Mutational analysis of a minibinder against a DUF222 domain-containing protein

The starting design is a helical minibinder of 87 residues, modelled against a largely helical surface of a DUF222 domain-containing protein from Microbacteriaceae. All structures and outcomes described here reflect how a structure prediction model sees the interface, and none comes from a laboratory measurement.

Target sequence, possibly one domain of the full protein: MDDAGGTAGGDACEQLARVAERLAERTDEPHRFLRGLAWNCAGIRLDPRGLLDLARGGRNRFRGGGFRSEFDDGTTGQVRHFTGIAVAPVLIGESATRWAMRTVLRDPETSADHRLSIAALEFSAALREARIHPADAGAWIREHLATRAR

Starting binder sequence: SPREKLREFIELAEAMLEAYAEAYGVSLEEFVARHEEGETFGSESFLEVLVRLYRRTGSPLVRELLEYLMEEDEDHRRIVERVLESL

Predicted structure:
């Protein structure tokens, strides 16, 4: 027994991990998983209009909190940033994703956003290359992204 | 400026959707409707769209991306060359 309203929610990083766990119950295919994660967390549509959603940066459905300090610059867009970069290799390929990071986004290498982008690419590649499975994604998120004080 | 680069990227994404529709010989509205029915795209389709977009627009941004992709991967180069031969 559990009232979703009374126990729902945590910080945004925990919300991301919980979405990942729910999606993993529905699919073990990494491309579908990454697209589902970006849809649920950032509003990046599953049809070709998702390219436009990605270019616009997605919707900020889970506002900040719970991320390690190296990913936190005081803004609240970490979930949409992470899931958008993580899905981009599925939509346009990893090479084009890295090109866009350098040429279009141009986040400084010392910025929280750049570090979060690198983590997103690692997460994406690990799933696409079957080094982790969708069932492991929630744990991965908590281990690599969540503030350690939990 | 980062804001100007973001605007250009959004315009590129919009143009890419139109190029996808053109590659399939349908209107953008029909293209979107077909994909709501579960059609998917791979990286090969993305490269075809980029080639068509470059030939249509001459965009320096698209050219830069194509050159980057061709330099990074011989398979990408072969795909681009194949698409150009079919056009």

The binder spans two stretches of the target. Along its first helix, Phe9, Ile10, Ala13 and Leu17 lie against the target segment from Pro48 to Arg56, and binder Glu14 forms a salt bridge with target Arg56. Binder Phe31, in the second helix, joins His35 and Phe41 of the following loop around target Pro48. In the third and fourth helices, binder Phe46, Leu61, Leu65, Tyr68 and Leu69 cover the second stretch, which includes target Ile92, Ser95, Ala96 and Trp99. Each trial mutates the best binder so far, called the incumbent, and is compared with it.

Trial 1. The paired mutations H35F and Y68E are disfavored by the calculation. In the starting design, binder His35 rests on target Pro48, while binder Tyr68 lies against target Ser95, Trp99 and Arg102 and hydrogen-bonds to the arginine. The variant cannot be placed on the target with confidence. Losing either the polar imidazole or the broad tyrosine ring could be responsible, and this trial does not separate them. The starting design remains the incumbent.

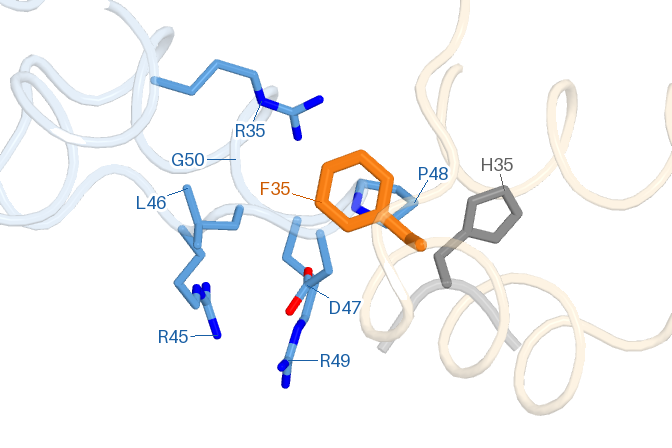
H35F, with the variant laid onto the earlier design's pose, showing the old side chain in gray, the new one in orange and target residues including Asp47, Pro48 and Arg49 in blue. Here and below, any dashes link polar atoms that lie close in one sampled model; the description keeps to bonds found in a majority of the models.

Trial 2. H76Y gives a better predicted binder and is carried forward. The position lies in the binder's fifth helix, where neither histidine nor tyrosine keeps a consistent contact with the target. Elsewhere, binder Phe9 gains packing against target Ala100. The tyrosine may adjust how the binder's helices settle together, but its own contacts do not explain the improvement.

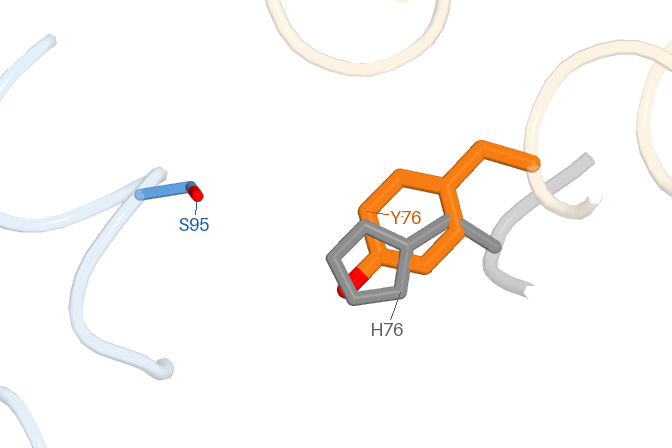
H76Y in the binder, shown with target Ser95.

Trial 3. With H35Y, the design is much less likely to bind, by the model. The incumbent's loop histidine sits against target Pro48, whereas the tyrosine variant has no reliable bound arrangement. Because this mutation stands alone, it shows that the position is sensitive in its own right. A six-membered ring may be too large here or lack a polar interaction that the loop needs, which would also fit the phenylalanine in trial 1.

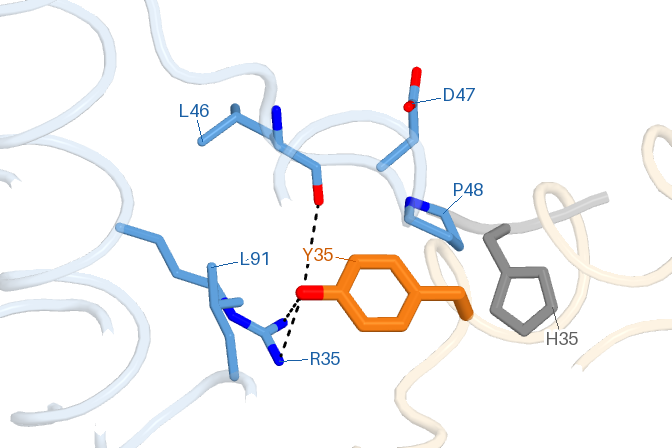
H35Y, shown with target Arg35, Leu46, Asp47, Pro48 and Leu91.

Trial 4. Together, E39D and L65A are predicted to diminish binding sharply. Binder Glu39, in the loop, only grazes target Arg35, but binder Leu65, in the fourth helix, packs against target Ala96 and Trp99. The model finds no convincing placement for the double mutant. A hydrophobic gap left by the alanine is a plausible cause, although the shorter acidic side chain in the loop may contribute.

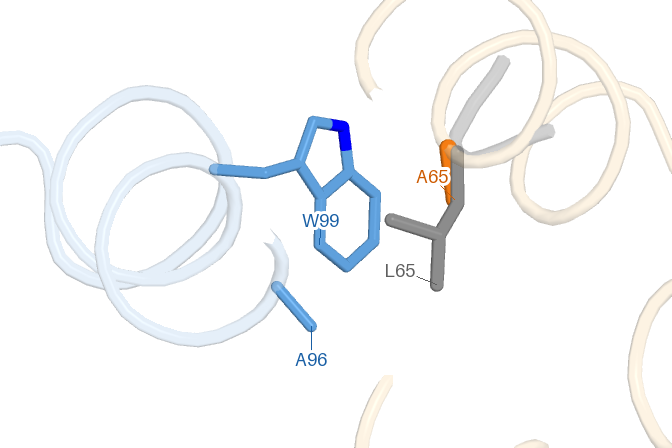
L65A beside target Ala96 and Trp99.

Trial 5. The calculation strongly disfavors E72P. Binder Glu72, in the fourth helix, makes only marginal contact with target Ser95, yet the proline leaves the binder's position on the target uncertain. Proline lacks the amide hydrogen used in helical hydrogen bonds, so the likely cost is distortion of a helix that presents several interface residues.

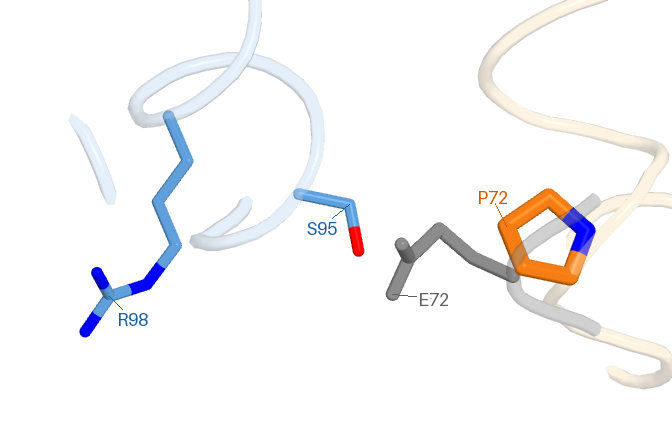
E72P, shown with target Ser95 and Arg98.

Trial 6. F41V makes a far poorer predicted binder. From the binder's loop, Phe41 reaches target Pro48 and Leu51 in the incumbent, and with valine no well-defined complex emerges. Valine is also hydrophobic, but it is short and branches close to the backbone. It probably cannot fill the space that the phenyl ring occupies against this nonpolar patch.

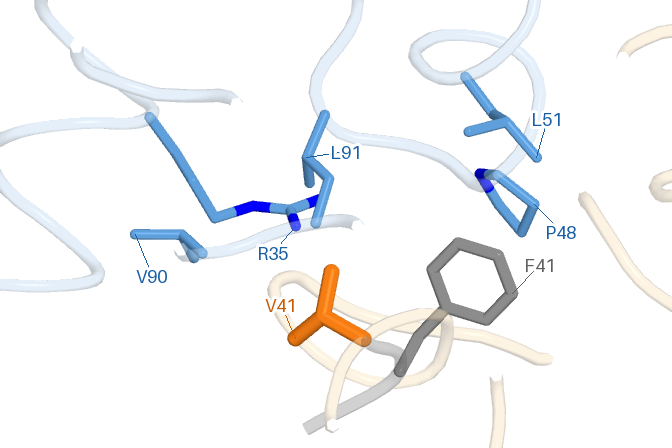
F41V among target Arg35, Pro48, Leu51, Val90 and Leu91.

Trial 7. The combination of E36R and E39L is predicted to boost binding, and both loop mutations join H76Y in the incumbent. Previously, binder Glu36 has no persistent target contact and binder Glu39 merely brushes target Arg35. Now binder Arg36 forms a backbone-to-backbone hydrogen bond with target Asp47, and the backbone of binder Leu39 hydrogen-bonds to target Arg35. Between them, binder Gly38 pairs its backbone with that of target Leu46. Binder Ala13 and Phe46 gain packing on target Leu51 and Ala96, respectively, while binder Tyr20 leaves target Leu51 and binder Phe41 leaves target Pro48. Since the new hydrogen bonds use the binder's main chain, the benefit probably comes from a loop shape that better matches the target. Less negative charge near target Asp47 may also help. Neither mutation can be credited alone.

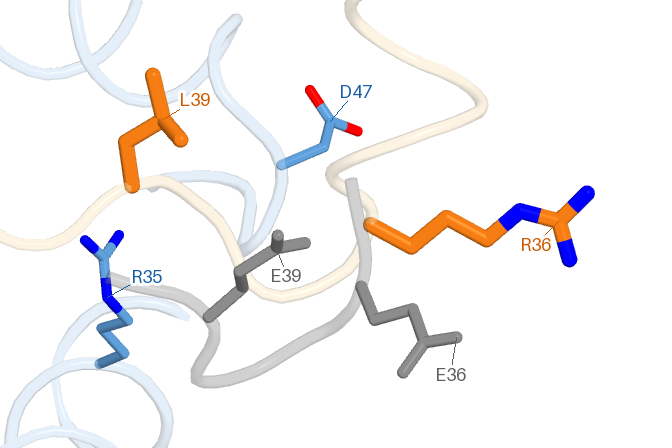
E39L and E36R with target Arg35 and Asp47, the old binder laid onto the new pose.

Trial 8. A13L is heavily disfavored by the calculation. Binder Ala13, in the first helix, fits against target Leu51 and Leu52, and the leucine variant cannot be positioned reliably. Although these neighbors are hydrophobic, a methyl group seems to fill the available room. A larger side chain would then hold the two helices apart.

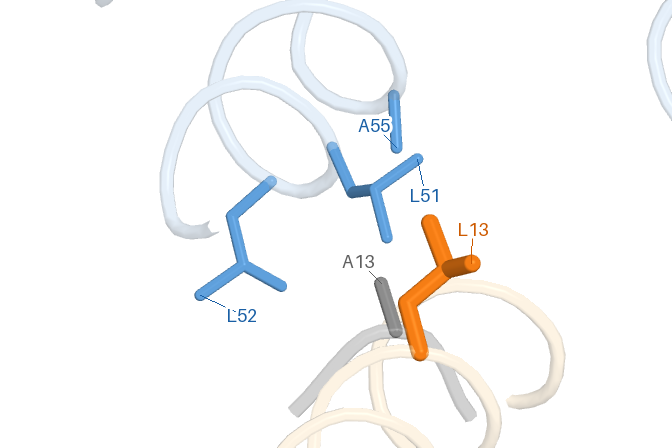
A13L facing target Leu51, Leu52 and Ala55.

Trial 9. E64R leaves the design much less likely to bind, by the model. Binder Glu64, in the fourth helix, lightly touches target Trp99 and Thr103, and arginine keeps only the glancing contact with the tryptophan. The larger changes lie elsewhere: binder Lys5 loses target Thr103, binder Phe9 loses target Trp99, and binder Arg36 loses its backbone hydrogen bond with target Asp47. Added positive charge may be poorly tolerated near a target stretch that carries Arg98, Arg102 and Arg106, though the contacts show no direct repulsion.

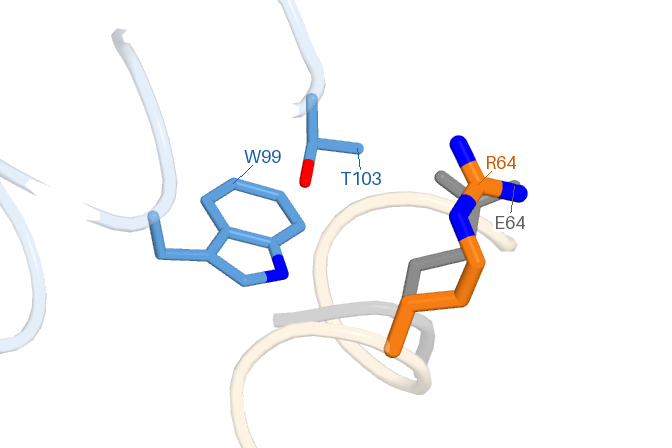
E64R, shown with target Trp99 and Thr103.

Trial 10. S43A is favored by the calculation and is retained along with H76Y, E36R and E39L. Neither serine nor alanine holds a steady contact with the target from this site early in the binder's third helix, so the contacts offer no explanation. One possibility is that alanine, with its greater helix propensity, steadies the segment that follows the interface loop.

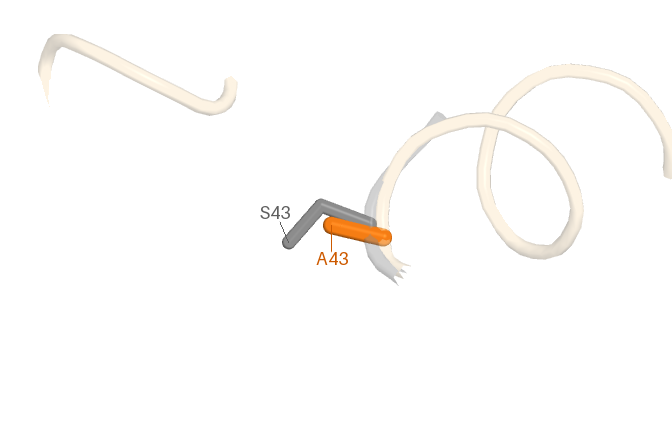
S43A in the binder, with no target residue close enough to be drawn.

Trial 11. Y68E, now on its own, is predicted to diminish binding greatly. In the incumbent, binder Tyr68 packs against target Trp99. Glutamate keeps that contact and adds a salt bridge to target Arg102, and binder Glu72 gains a hydrogen bond to target Ser95. However, binder Phe9 parts from target Ala100, and binder Phe41 from target Ile92 and Gly93. The new polar interactions apparently do not compensate for the lost aromatic ring and the loosened packing elsewhere.

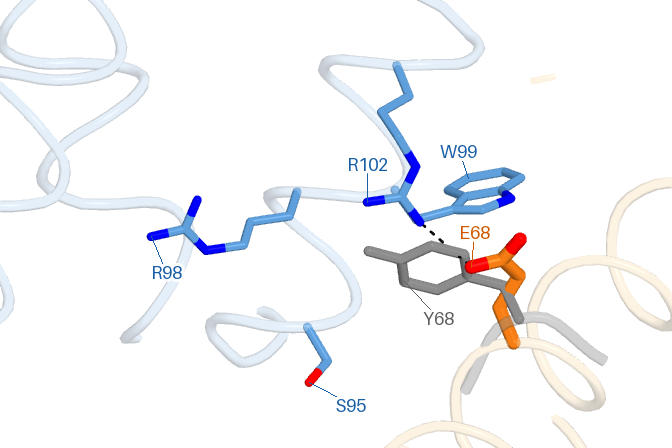
Y68E with target Ser95, Arg98, Trp99 and Arg102.

Trial 12. L61W yields a poorer predicted binder. Binder Leu61, in the fourth helix, contacts target Trp99, and tryptophan extends that reach to target Thr103 and Val104. Meanwhile, binder Phe9 loses target Ala100 and binder Ala13 loses target Leu51. The bulky indole may gain its local contacts by lifting the first helix out of its close fit.

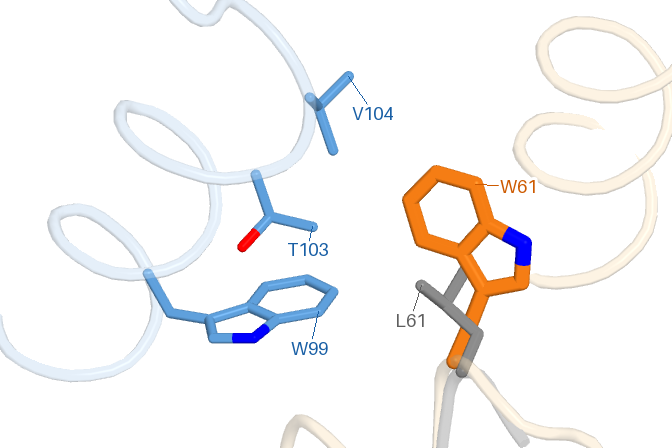
L61W beside target Trp99, Thr103 and Val104.

Trial 13. Y68F leaves predicted binding essentially unchanged, and the incumbent keeps its tyrosine. Phenylalanine preserves the packing on target Trp99 and also lies against target Arg102. Taken with trial 11, this suggests that the aromatic ring is the useful feature of binder Tyr68 and that its hydroxyl is dispensable.

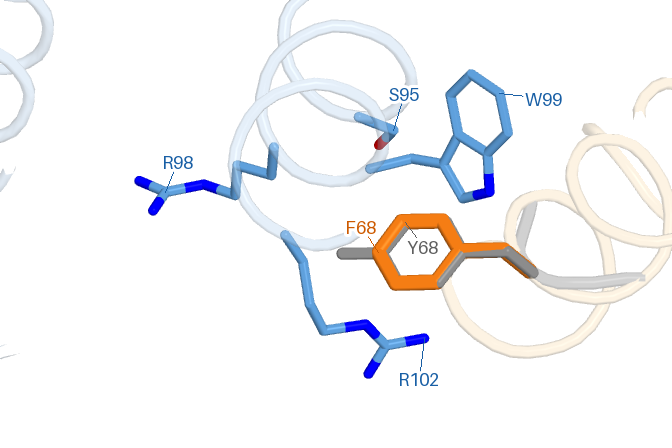
Y68F with target Ser95, Arg98, Trp99 and Arg102.

Trial 14. By the model, V49M makes binding far less likely. Neither residue at this position in the binder's third helix has a lasting contact with the target. Even so, binder Phe41 loses target Ile92 and Gly93, and binder Phe46 loses target Ala96. The longer methionine may disturb the binder's internal packing and so displace both phenylalanines.

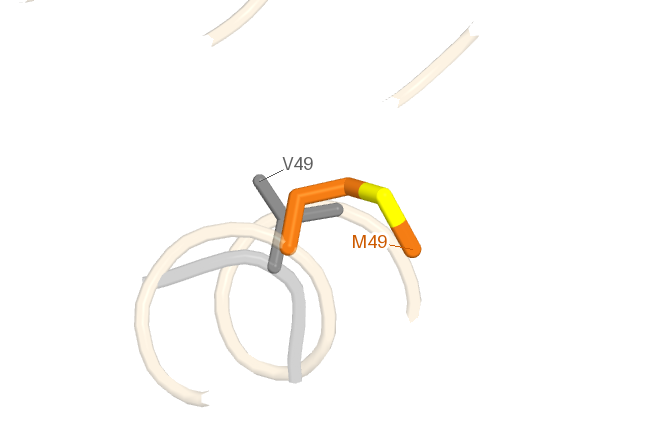
V49M in the binder, with no target residue near enough to appear.

Trial 15. A13I produces a much poorer predicted binder. Like alanine, isoleucine contacts target Leu51 and Leu52, and binder Tyr68 gains packing on target Arg102. However, binder Phe9, Leu17 and Phe41 lose their contacts with target Ala100, Arg49 and Leu91, respectively. As with leucine in trial 8, the extra bulk probably acts as a wedge where the two proteins approach closely.

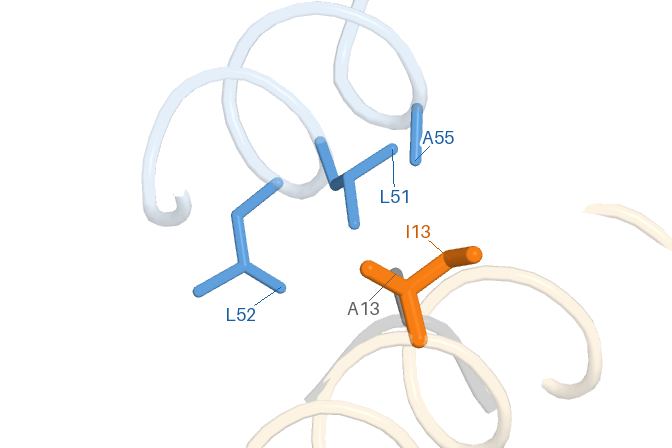
A13I facing target Leu51, Leu52 and Ala55.

Trial 16. The calculation disfavors L6R combined with L65I. Binder Leu6, in the first helix, only skims target Ala55 and Val104, whereas arginine hydrogen-bonds to the backbone of the former and packs against the latter. At binder position 65, isoleucine keeps target Trp99 but gives up target Ala96. Binder Phe41 moves from target Ile92 and Gly93 to target Pro48, binder Tyr76 gains target Ser95, and binder Phe9 loses target Ala100. The pattern suggests a shift in how the binder sits, which either mutation could cause.

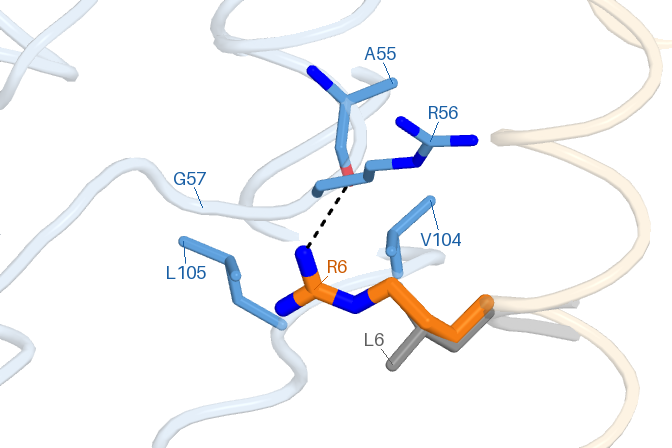
L6R with target Ala55, Arg56, Gly57, Val104 and Leu105.

Trial 17. E85A is about neutral in the calculation and is not adopted. The site lies in the fifth helix, near the binder's C terminus, and neither side chain engages the target in any sustained way. The result is consistent with a position that contributes little to the interface.

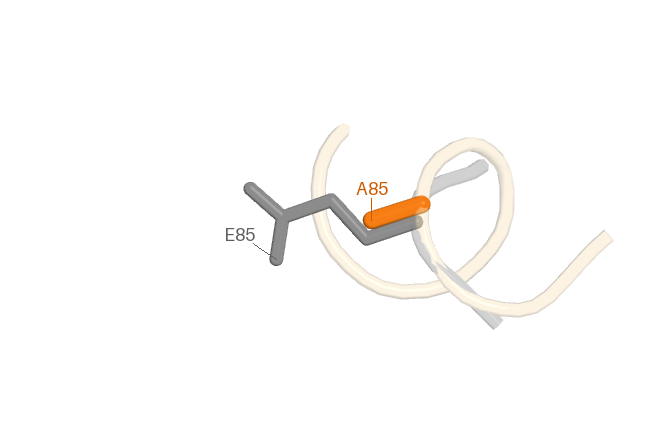
E85A in the binder, with no target residue within drawing range.

The best design overall is the incumbent established in trial 10, which carries E36R, E39L, S43A and H76Y. It is a far better predicted binder than the starting design, and its interface is modelled with confidence.

Final binder sequence: SPREKLREFIELAEAMLEAYAEAYGVSLEEFVARHREGLTFGAESFLEVLVRLYRRTGSPLVRELLEYLMEEDEDYRRIVERVLESL

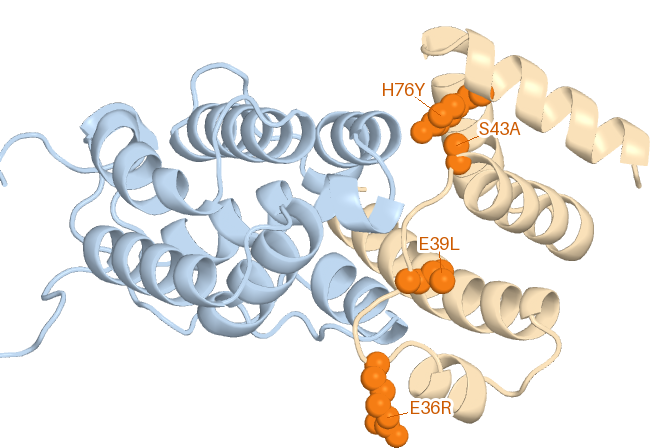
The whole final complex, with the target in pale blue, the binder in pale orange and the side chains that differ from the start as orange spheres.

Against this target, the predictions favor closely fitted hydrophobic packing across both helical stretches. In the binder's first helix, Phe9 bridges target Ala55, Trp99, Ala100 and Val104, with binder Ile10 and Leu17 extending the nonpolar face and binder Glu14 pairing with target Arg56. These roles rest on modelled contacts alone, since no trial mutates those residues. Binder position 13 is best kept as small as alanine opposite target Leu51 and Leu52. Around target Trp99, the model prefers leucine to tryptophan at binder position 61 and an aromatic ring, either tyrosine or phenylalanine, at 68. Leucine also appears suitable at binder position 65, although its replacements occur only in double mutants.

In the binder's loop, the predictions favor His35 against target Pro48 and the large ring of Phe41 against target Leu91, Ile92 and Gly93. They also favor binder Arg36 and Leu39 as a pair, with the loop backbone hydrogen-bonded to target Arg35, Leu46 and Asp47. Binder Ala43 and Tyr76 seem to help indirectly. The changes to avoid, by the model, are extra bulk at binder positions 13, 35, 49 and 61, loss of the ring at 41 or 68, arginine at 64 and proline at 72. In these calculations, a new local contact or salt bridge tends not to pay when the established packing of binder Phe9 is lost with it.